Nanobody substitutions against a Proteus PEP-utilizing enzyme

The target, a PEP-utilizing enzyme from Proteus: MPNSINTNEHQLKGLAGSAGIIEGEVYLVHGPENFAEFPQNAILVARTTNPAWTALFYRASGIITESGGPLSHGAVTARELGLPAIMGVRNVLNILKNGQRVKVDGQKGVIEILS

The starting nanobody, numbered sequentially along its chain: QVQLVESGGGLVQAGGSLRLSCAVSGRTSSINAVGWFRQAPGKEREFVAGITERTGALYVADSAKGRFTISRDNAKNSVYLQMDSLKPEDTALYYCAASESPSPEWLLNPDGYDYWGQGTQVTVSS

Predicted structure:
């Protein structure tokens, strides 16, 4: 198969939020009820983030959001903490599932689903 | 307090490969990132690749993307730079560096690194 950028179901695209490349397991966070269960070094996937969610960033290894862009609170905080981040990934909470492994390239804005 | 020792440099023909190693010792609990830099004669020291300590996130300079791979072996407290498809313009003294900086936005800037090795020479002949 060619190694070109692929638009199939194994790759998602968003807006670059914070540079860096990380592989990790997805954990969906819909709200504060998911905070206690958030695994150390998981990839945080959420609709949006705000200051109340900053504590999760210290446990996350990467950030993916459905809304926001490079100047959003989530992107700025991710850059300050050195976390790869991709913003604006439409419908990501319905596409990704807890436990899936992904590769996040925060500079390219590309998510590769690995399993 | 923190010592870095590079190895693996040498002379190689264009298109060849080298693997650089950086052994990290001393009080390493304060280290937030390890990076590789290089300096060719008459040029400023430039970032090549880096890895963050907590998450293992990877950063690679555009000039090295697709050719160089950085990795970490926690059991050996070592960071590696695998250099493939080498070009004469990759000829430089390569340094390993470690940063205690709380903000990783400094990862590409030599000024953000607190400890430096002595360097290992990589020479790529045409």

Every structure and every effect on binding described here was computed rather than measured.

Mutant 1. T55->G and L58->E changed the nanobody's CDR2 loop, where T55 rested against target S61 and L58 made a backbone-to-backbone hydrogen bond with target I21. What the pair did, basically, was cut predicted binding sharply, so the starting design remained the running best. No reliable bound structure emerged. Glycine may have loosened the loop, and glutamate may have put a charge too near the target's nonpolar I21.

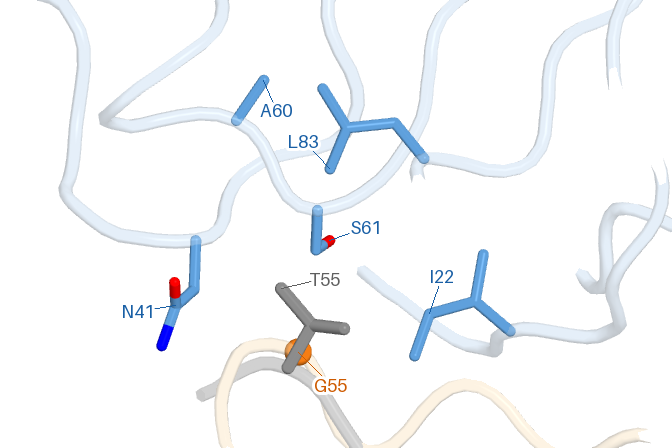
T55->G overlaid on the earlier pose, with the old side chain in gray, the new residue in orange and target I22, N41, A60, S61 and L83 in blue. Only one of the repeated predictions is pictured each time, with dashes for its possible hydrogen bonds; the text counts only contacts that most of the models share.

Mutant 2. R54->K in CDR2 came with E105->D in CDR3. R54 hydrogen-bonded to target N41 and the backbone of target Y58 and A60, while E105 had no lasting contact. The substitutions greatly weakened predicted binding, and the nanobody could not be placed with confidence. Both preserved charge, so geometry probably mattered: lysine's single amine cannot reproduce the spread of hydrogen bonds from arginine's flat guanidinium group.

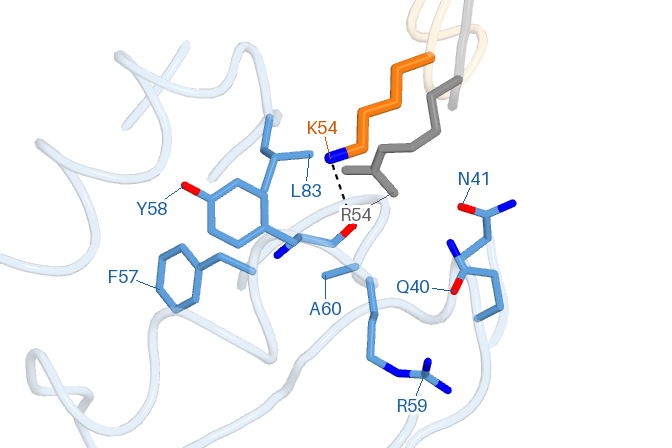
R54->K among target residues including N41, Y58, R59 and A60.

Mutant 3. T55->N and L58->S replaced the CDR2 residues that met target S61 and the backbone of target I21. Per the predictions, they appeared to compromise binding severely, leaving no dependable pose. Serine can make the same backbone bonds as leucine, which suggests that leucine's bulk, threonine's branched shape or both helped hold the loop in position.

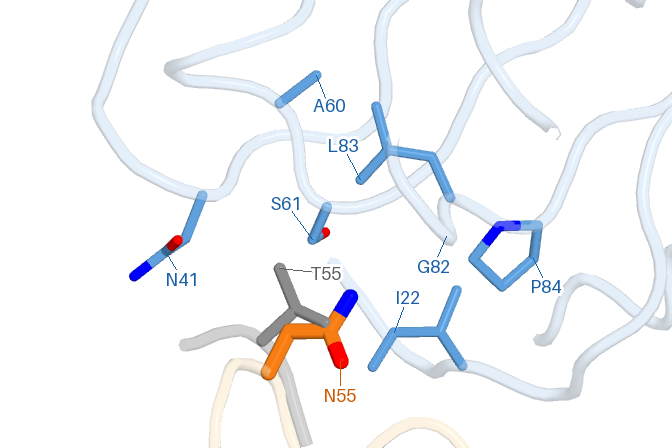
T55->N near target residues including I22, N41, S61 and P84.

Mutant 4. A57->S added a hydroxyl to a CDR2 residue nestled against target P84, and L58->F put a ring on the residue paired with target I21. What this did, basically, was reduce modelled binding by a wide margin. The binding position became uncertain. A hydroxyl may be unwelcome beside proline's nonpolar ring, or phenylalanine may have fitted poorly.

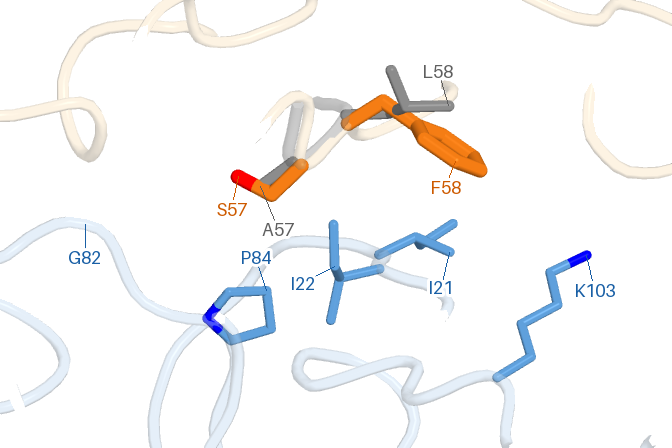
A57->S and L58->F with target I21, I22, G82, P84 and K103.

Mutant 5. T55->I and A57->L put larger, greasier side chains where CDR2 touched target S61 and P84. They weakened computed binding drastically, and no convincing complex formed. Extra hydrophobic surface helps only when there is room to bury it, and this part of the loop may have had little to spare.

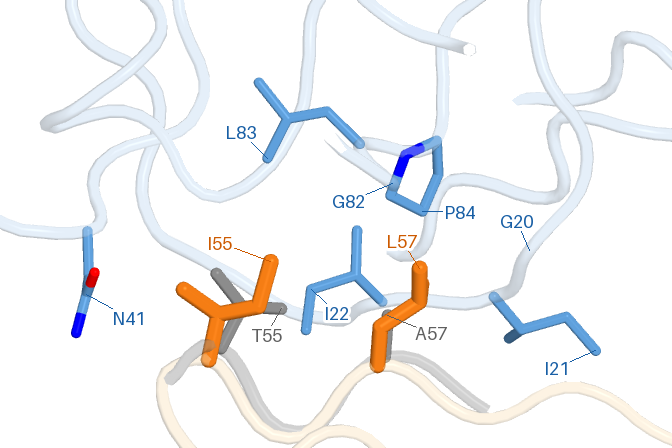
T55->I and A57->L overlaid on the earlier pose, near target I21, I22, N41 and P84.

Mutant 6. R54->L replaced the arginine that bonded to target N41, Y58 and A60, while L58->Y changed the backbone partner of target I21. Going by the predictions, binding appeared to suffer badly, with no trustworthy pose. Leucine's side chain cannot donate hydrogen bonds, a plausible cause, although the bulky tyrosine could have contributed.

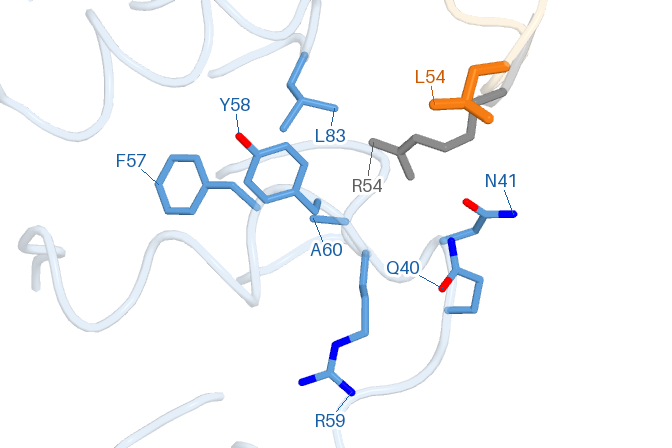
R54->L with target residues including Q40, N41, Y58 and A60.

Mutant 7. P102->R and P104->V replaced two prolines in CDR3. P102 only grazed target E80, and P104 lay against target G82. What these substitutions did, basically, was boost predicted binding greatly, and both were carried forward in the new running best. R102 leaned on target L81 and made a backbone-to-backbone hydrogen bond with target G82. V104 made the same kind of bond with target R79 and nestled against R79 and G82. Between them, the nanobody's S103 settled onto target E80. Proline lacks a backbone NH and restricts loop shape, so removing it probably freed CDR3 to pair with the end of this target helix. Neither substitution was tested alone.

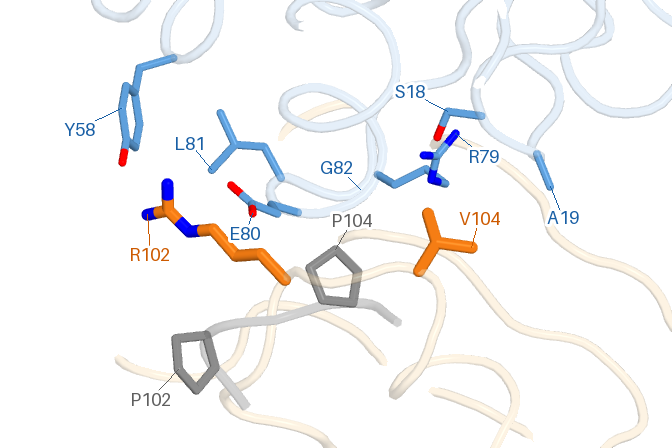
P102->R and P104->V with target residues including R79, E80, L81 and G82.

Mutant 8. R54->N and V104->G shortened a side chain in each loop. In the running best, R54 bonded to target N41 and the backbone of target Y58, R59 and A60, while V104 met target R79 and G82. The pair strongly weakened predicted binding and left the pose unresolved. Asparagine probably lacked arginine's reach, and glycine offered flexibility where valine had supplied packing.

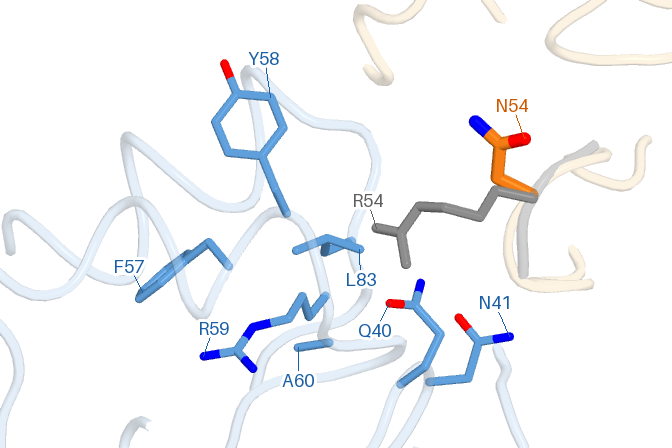
R54->N with target residues including N41, Y58, R59 and A60.

Mutant 9. T55->E put a charge beside target S61, and Y59->G removed a CDR2 tyrosine that lay over target A19 and G20 and hydrogen-bonded to the backbone of target A19 and G82. Per the calculations, this appeared to compromise binding heavily. No clear docking position remained. The tyrosine had bridged separate target loops, so its loss was a likely cost, whatever the glutamate added.

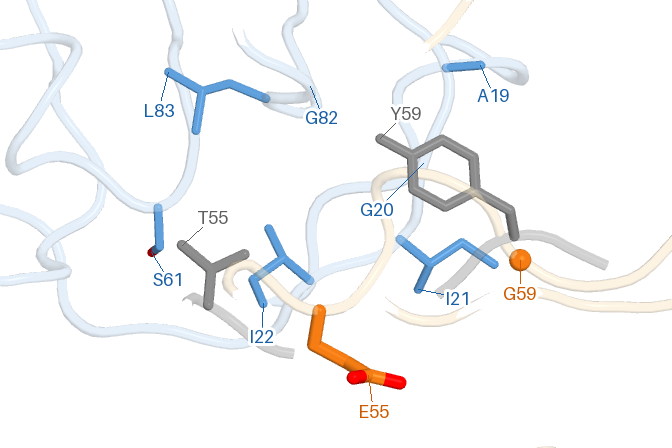
T55->E and Y59->G overlaid on the earlier pose, near target A19, G20, S61 and G82.

Mutant 10. G56->S changed a CDR2 glycine that brushed target I21 and I22, and L58->D changed the residue backbone-bonded to I21. What they did, basically, was lower expected binding steeply, with no reliable structure to inspect. The turn may need glycine's backbone freedom, and aspartate tends to be poor at the strand-like pairing that leucine supported.

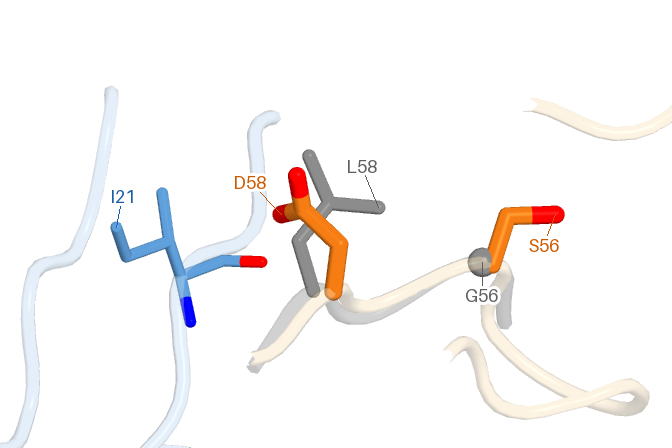
G56->S and L58->D overlaid on the earlier pose, beside target I21.

Mutant 11. A57->W and S103->W placed a tryptophan in each loop. A57 touched target P84, while S103 sat against target E80 and shared a backbone hydrogen bond with it. The substitutions weakened modelled binding severely, and the nanobody found no well-defined position. Either ring could have been too large for a spot previously filled by a small residue.

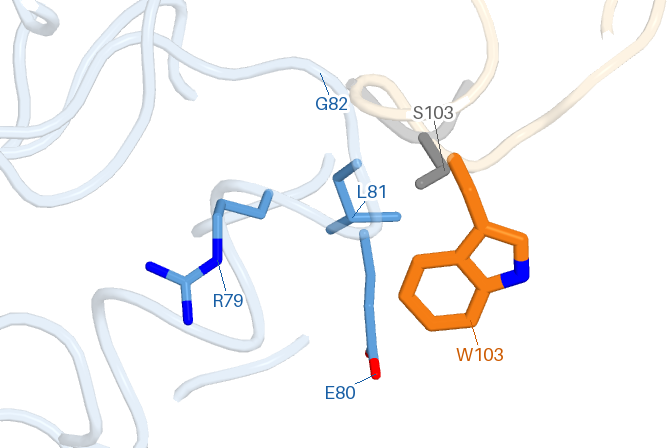
S103->W overlaid on the earlier pose, with target R79, E80, L81 and G82.

Mutant 12. R54->Q and A57->M altered the CDR2 arginine that reached target N41 and nearby backbone, and the alanine beside target P84. Per the predictions, binding appeared to fall far below the running best, without a credible pose. Glutamine can donate hydrogen bonds but lacks arginine's length and charge, and methionine may have crowded the target's proline.

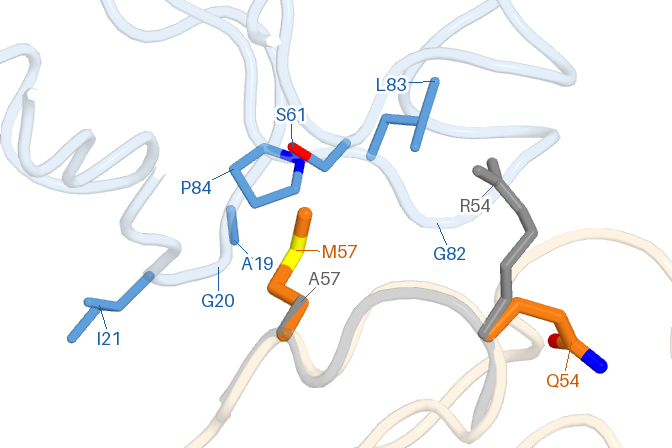
R54->Q and A57->M overlaid on the earlier pose, near target I21, S61, L83 and P84.

Mutant 13. Y59->L shrank the CDR2 residue that bridged target A19 and G82, and V104->W enlarged the CDR3 residue against target R79 and G82. What the trade did, basically, was reduce predicted binding greatly. L59 still touched target A19 but lost the tyrosine's hydrogen bonds and its contact with target G20. W104 kept the backbone bond to target R79, lay against target A19 and G82, and added hydrogen bonds to target S18 and the A19 backbone. These additions apparently could not replace what tyrosine and valine had provided.

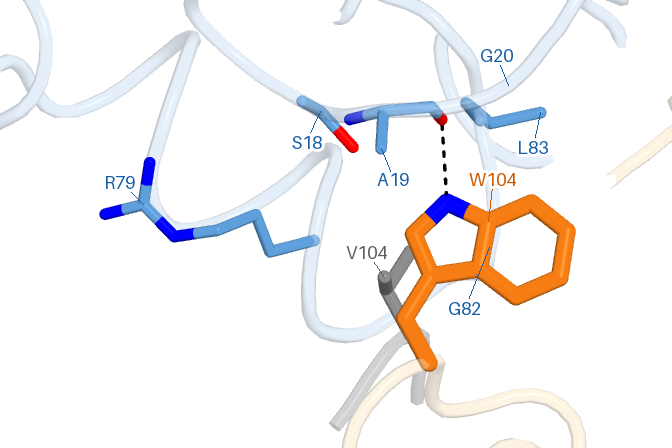
V104->W with target residues including S18, A19, R79 and G82.

Mutant 14. G56->P and Y59->E replaced the glycine that skimmed target I21 and I22 and the tyrosine that met target A19, G20 and G82. They weakened computed binding sharply, and the complex could not be modelled confidently. Proline may have distorted the CDR2 turn, while glutamate had neither a ring for packing nor a hydroxyl to offer the target's backbone.

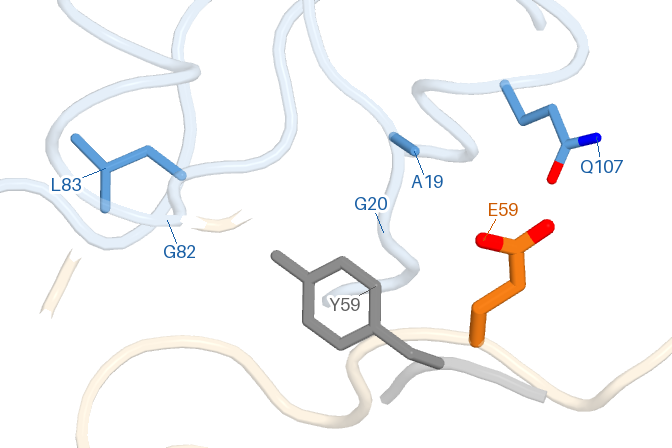
Y59->E overlaid on the earlier pose, with target A19, G20, G82, L83 and Q107.

Mutant 15. G56->D added a charge at the fringe of target I21 and I22, and S103->T added a methyl group beside target E80. Judging by the calculations, the pair appeared to compromise binding, though less severely than the earlier losses. D56 still made only glancing contact. T103 stayed against target E80 and hydrogen-bonded to its backbone, but the backbone-to-backbone pairing was gone. That shift, or the loss of glycine's flexibility, could explain the decline.

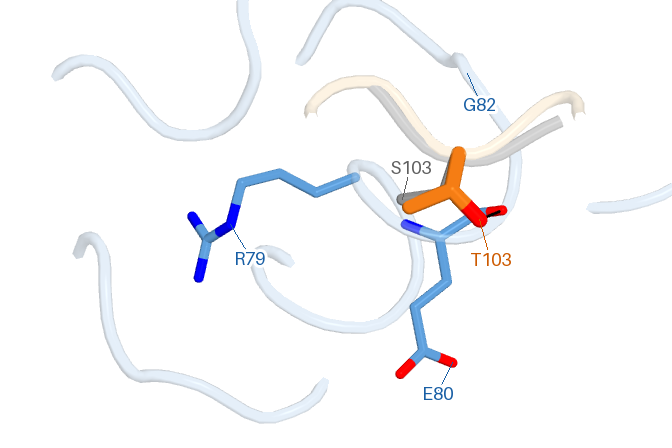
S103->T with target R79, E80 and G82.

Mutant 16. A57->S and S103->R changed the small residues resting on target P84 and E80, respectively. What they did, basically, was reduce expected binding a great deal. S57 touched target I22 as well as P84, and R103 formed a salt bridge with target E80 in place of serine's packing and backbone bond. The salt bridge may have been a poor exchange for that close fit. However, A57->S also featured in mutant 4, so its hydroxyl remained a suspect.

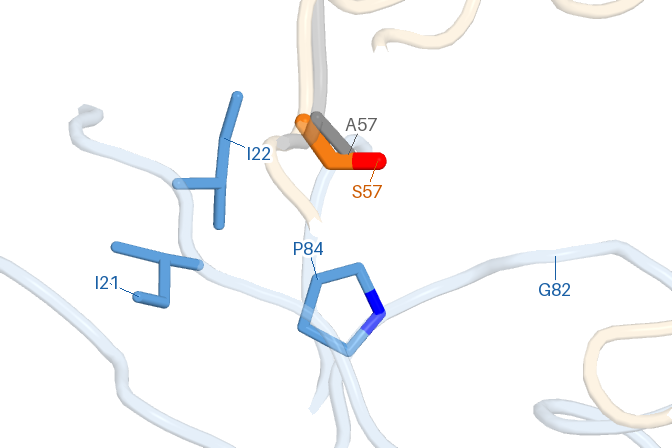
A57->S with target I21, I22, G82 and P84.

Mutant 17. W106->K and P110->A changed CDR3 residues that had no persistent contact with the target. The pair improved predicted binding and was kept in the running best. Neither K106 nor A110 made steady contact either, so the contacts did not explain the gain. An indirect effect on loop shape was possible.

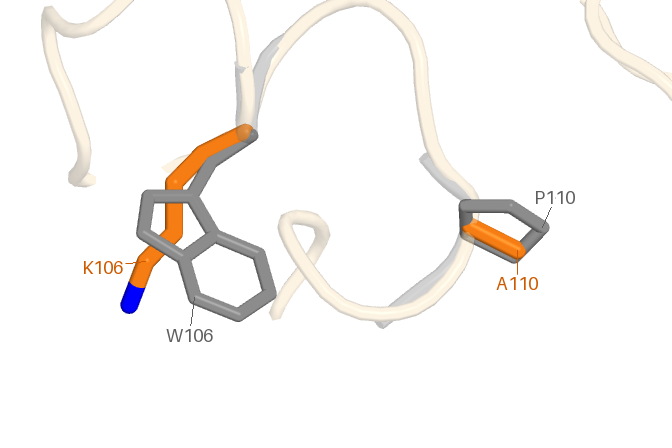
W106->K and P110->A, with no target residue close enough to be drawn.

The overall best was mutant 17, which carried P102->R, P104->V, W106->K and P110->A. It had a confidently modelled interface and was predicted to bind far better than the starting nanobody.

Its sequence: QVQLVESGGGLVQAGGSLRLSCAVSGRTSSINAVGWFRQAPGKEREFVAGITERTGALYVADSAKGRFTISRDNAKNSVYLQMDSLKPEDTALYYCAASESRSVEKLLNADGYDYWGQGTQVTVSS

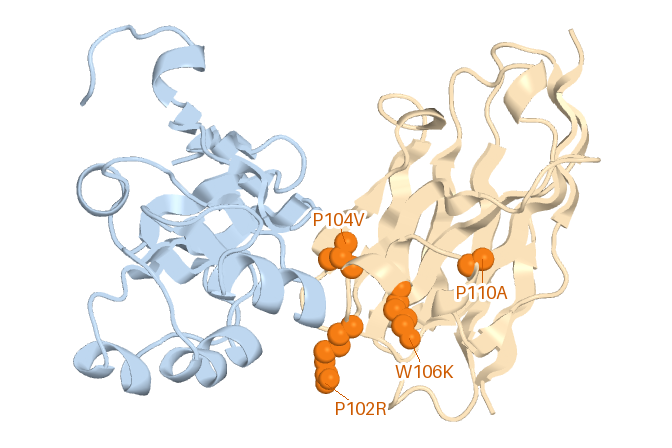
The whole final complex, with the target in pale blue, the nanobody in pale orange and the side chains that differ from the start as orange spheres.

Against this target, the predictions favored a binder that hydrogen-bonded to exposed backbone and fitted closely around it. In CDR2, that meant a long arginine at 54 to reach target N41 and the backbone of target Y58 through A60, and a tyrosine at 59 to span target A19, G20 and G82. Between them, the preferred residues were a compact threonine at 55 against target S61, glycine at 56, a small nonpolar alanine at 57 against target P84, and leucine at 58 pairing with the backbone of target I21.

In CDR3, the predictions favored a proline-free stretch whose backbone could pair with target R79, E80 and G82: arginine at 102 lying on target L81, a small serine at 103 and a modest hydrophobic valine at 104. Lysine at 106 and alanine at 110 helped together without steady contact. Because substitutions came in pairs, each single-position preference is an inference. With that caveat, the predictions argued against replacing the nanobody's R54 or Y59, adding bulk or negative charge between them, and giving up backbone pairing for a salt bridge.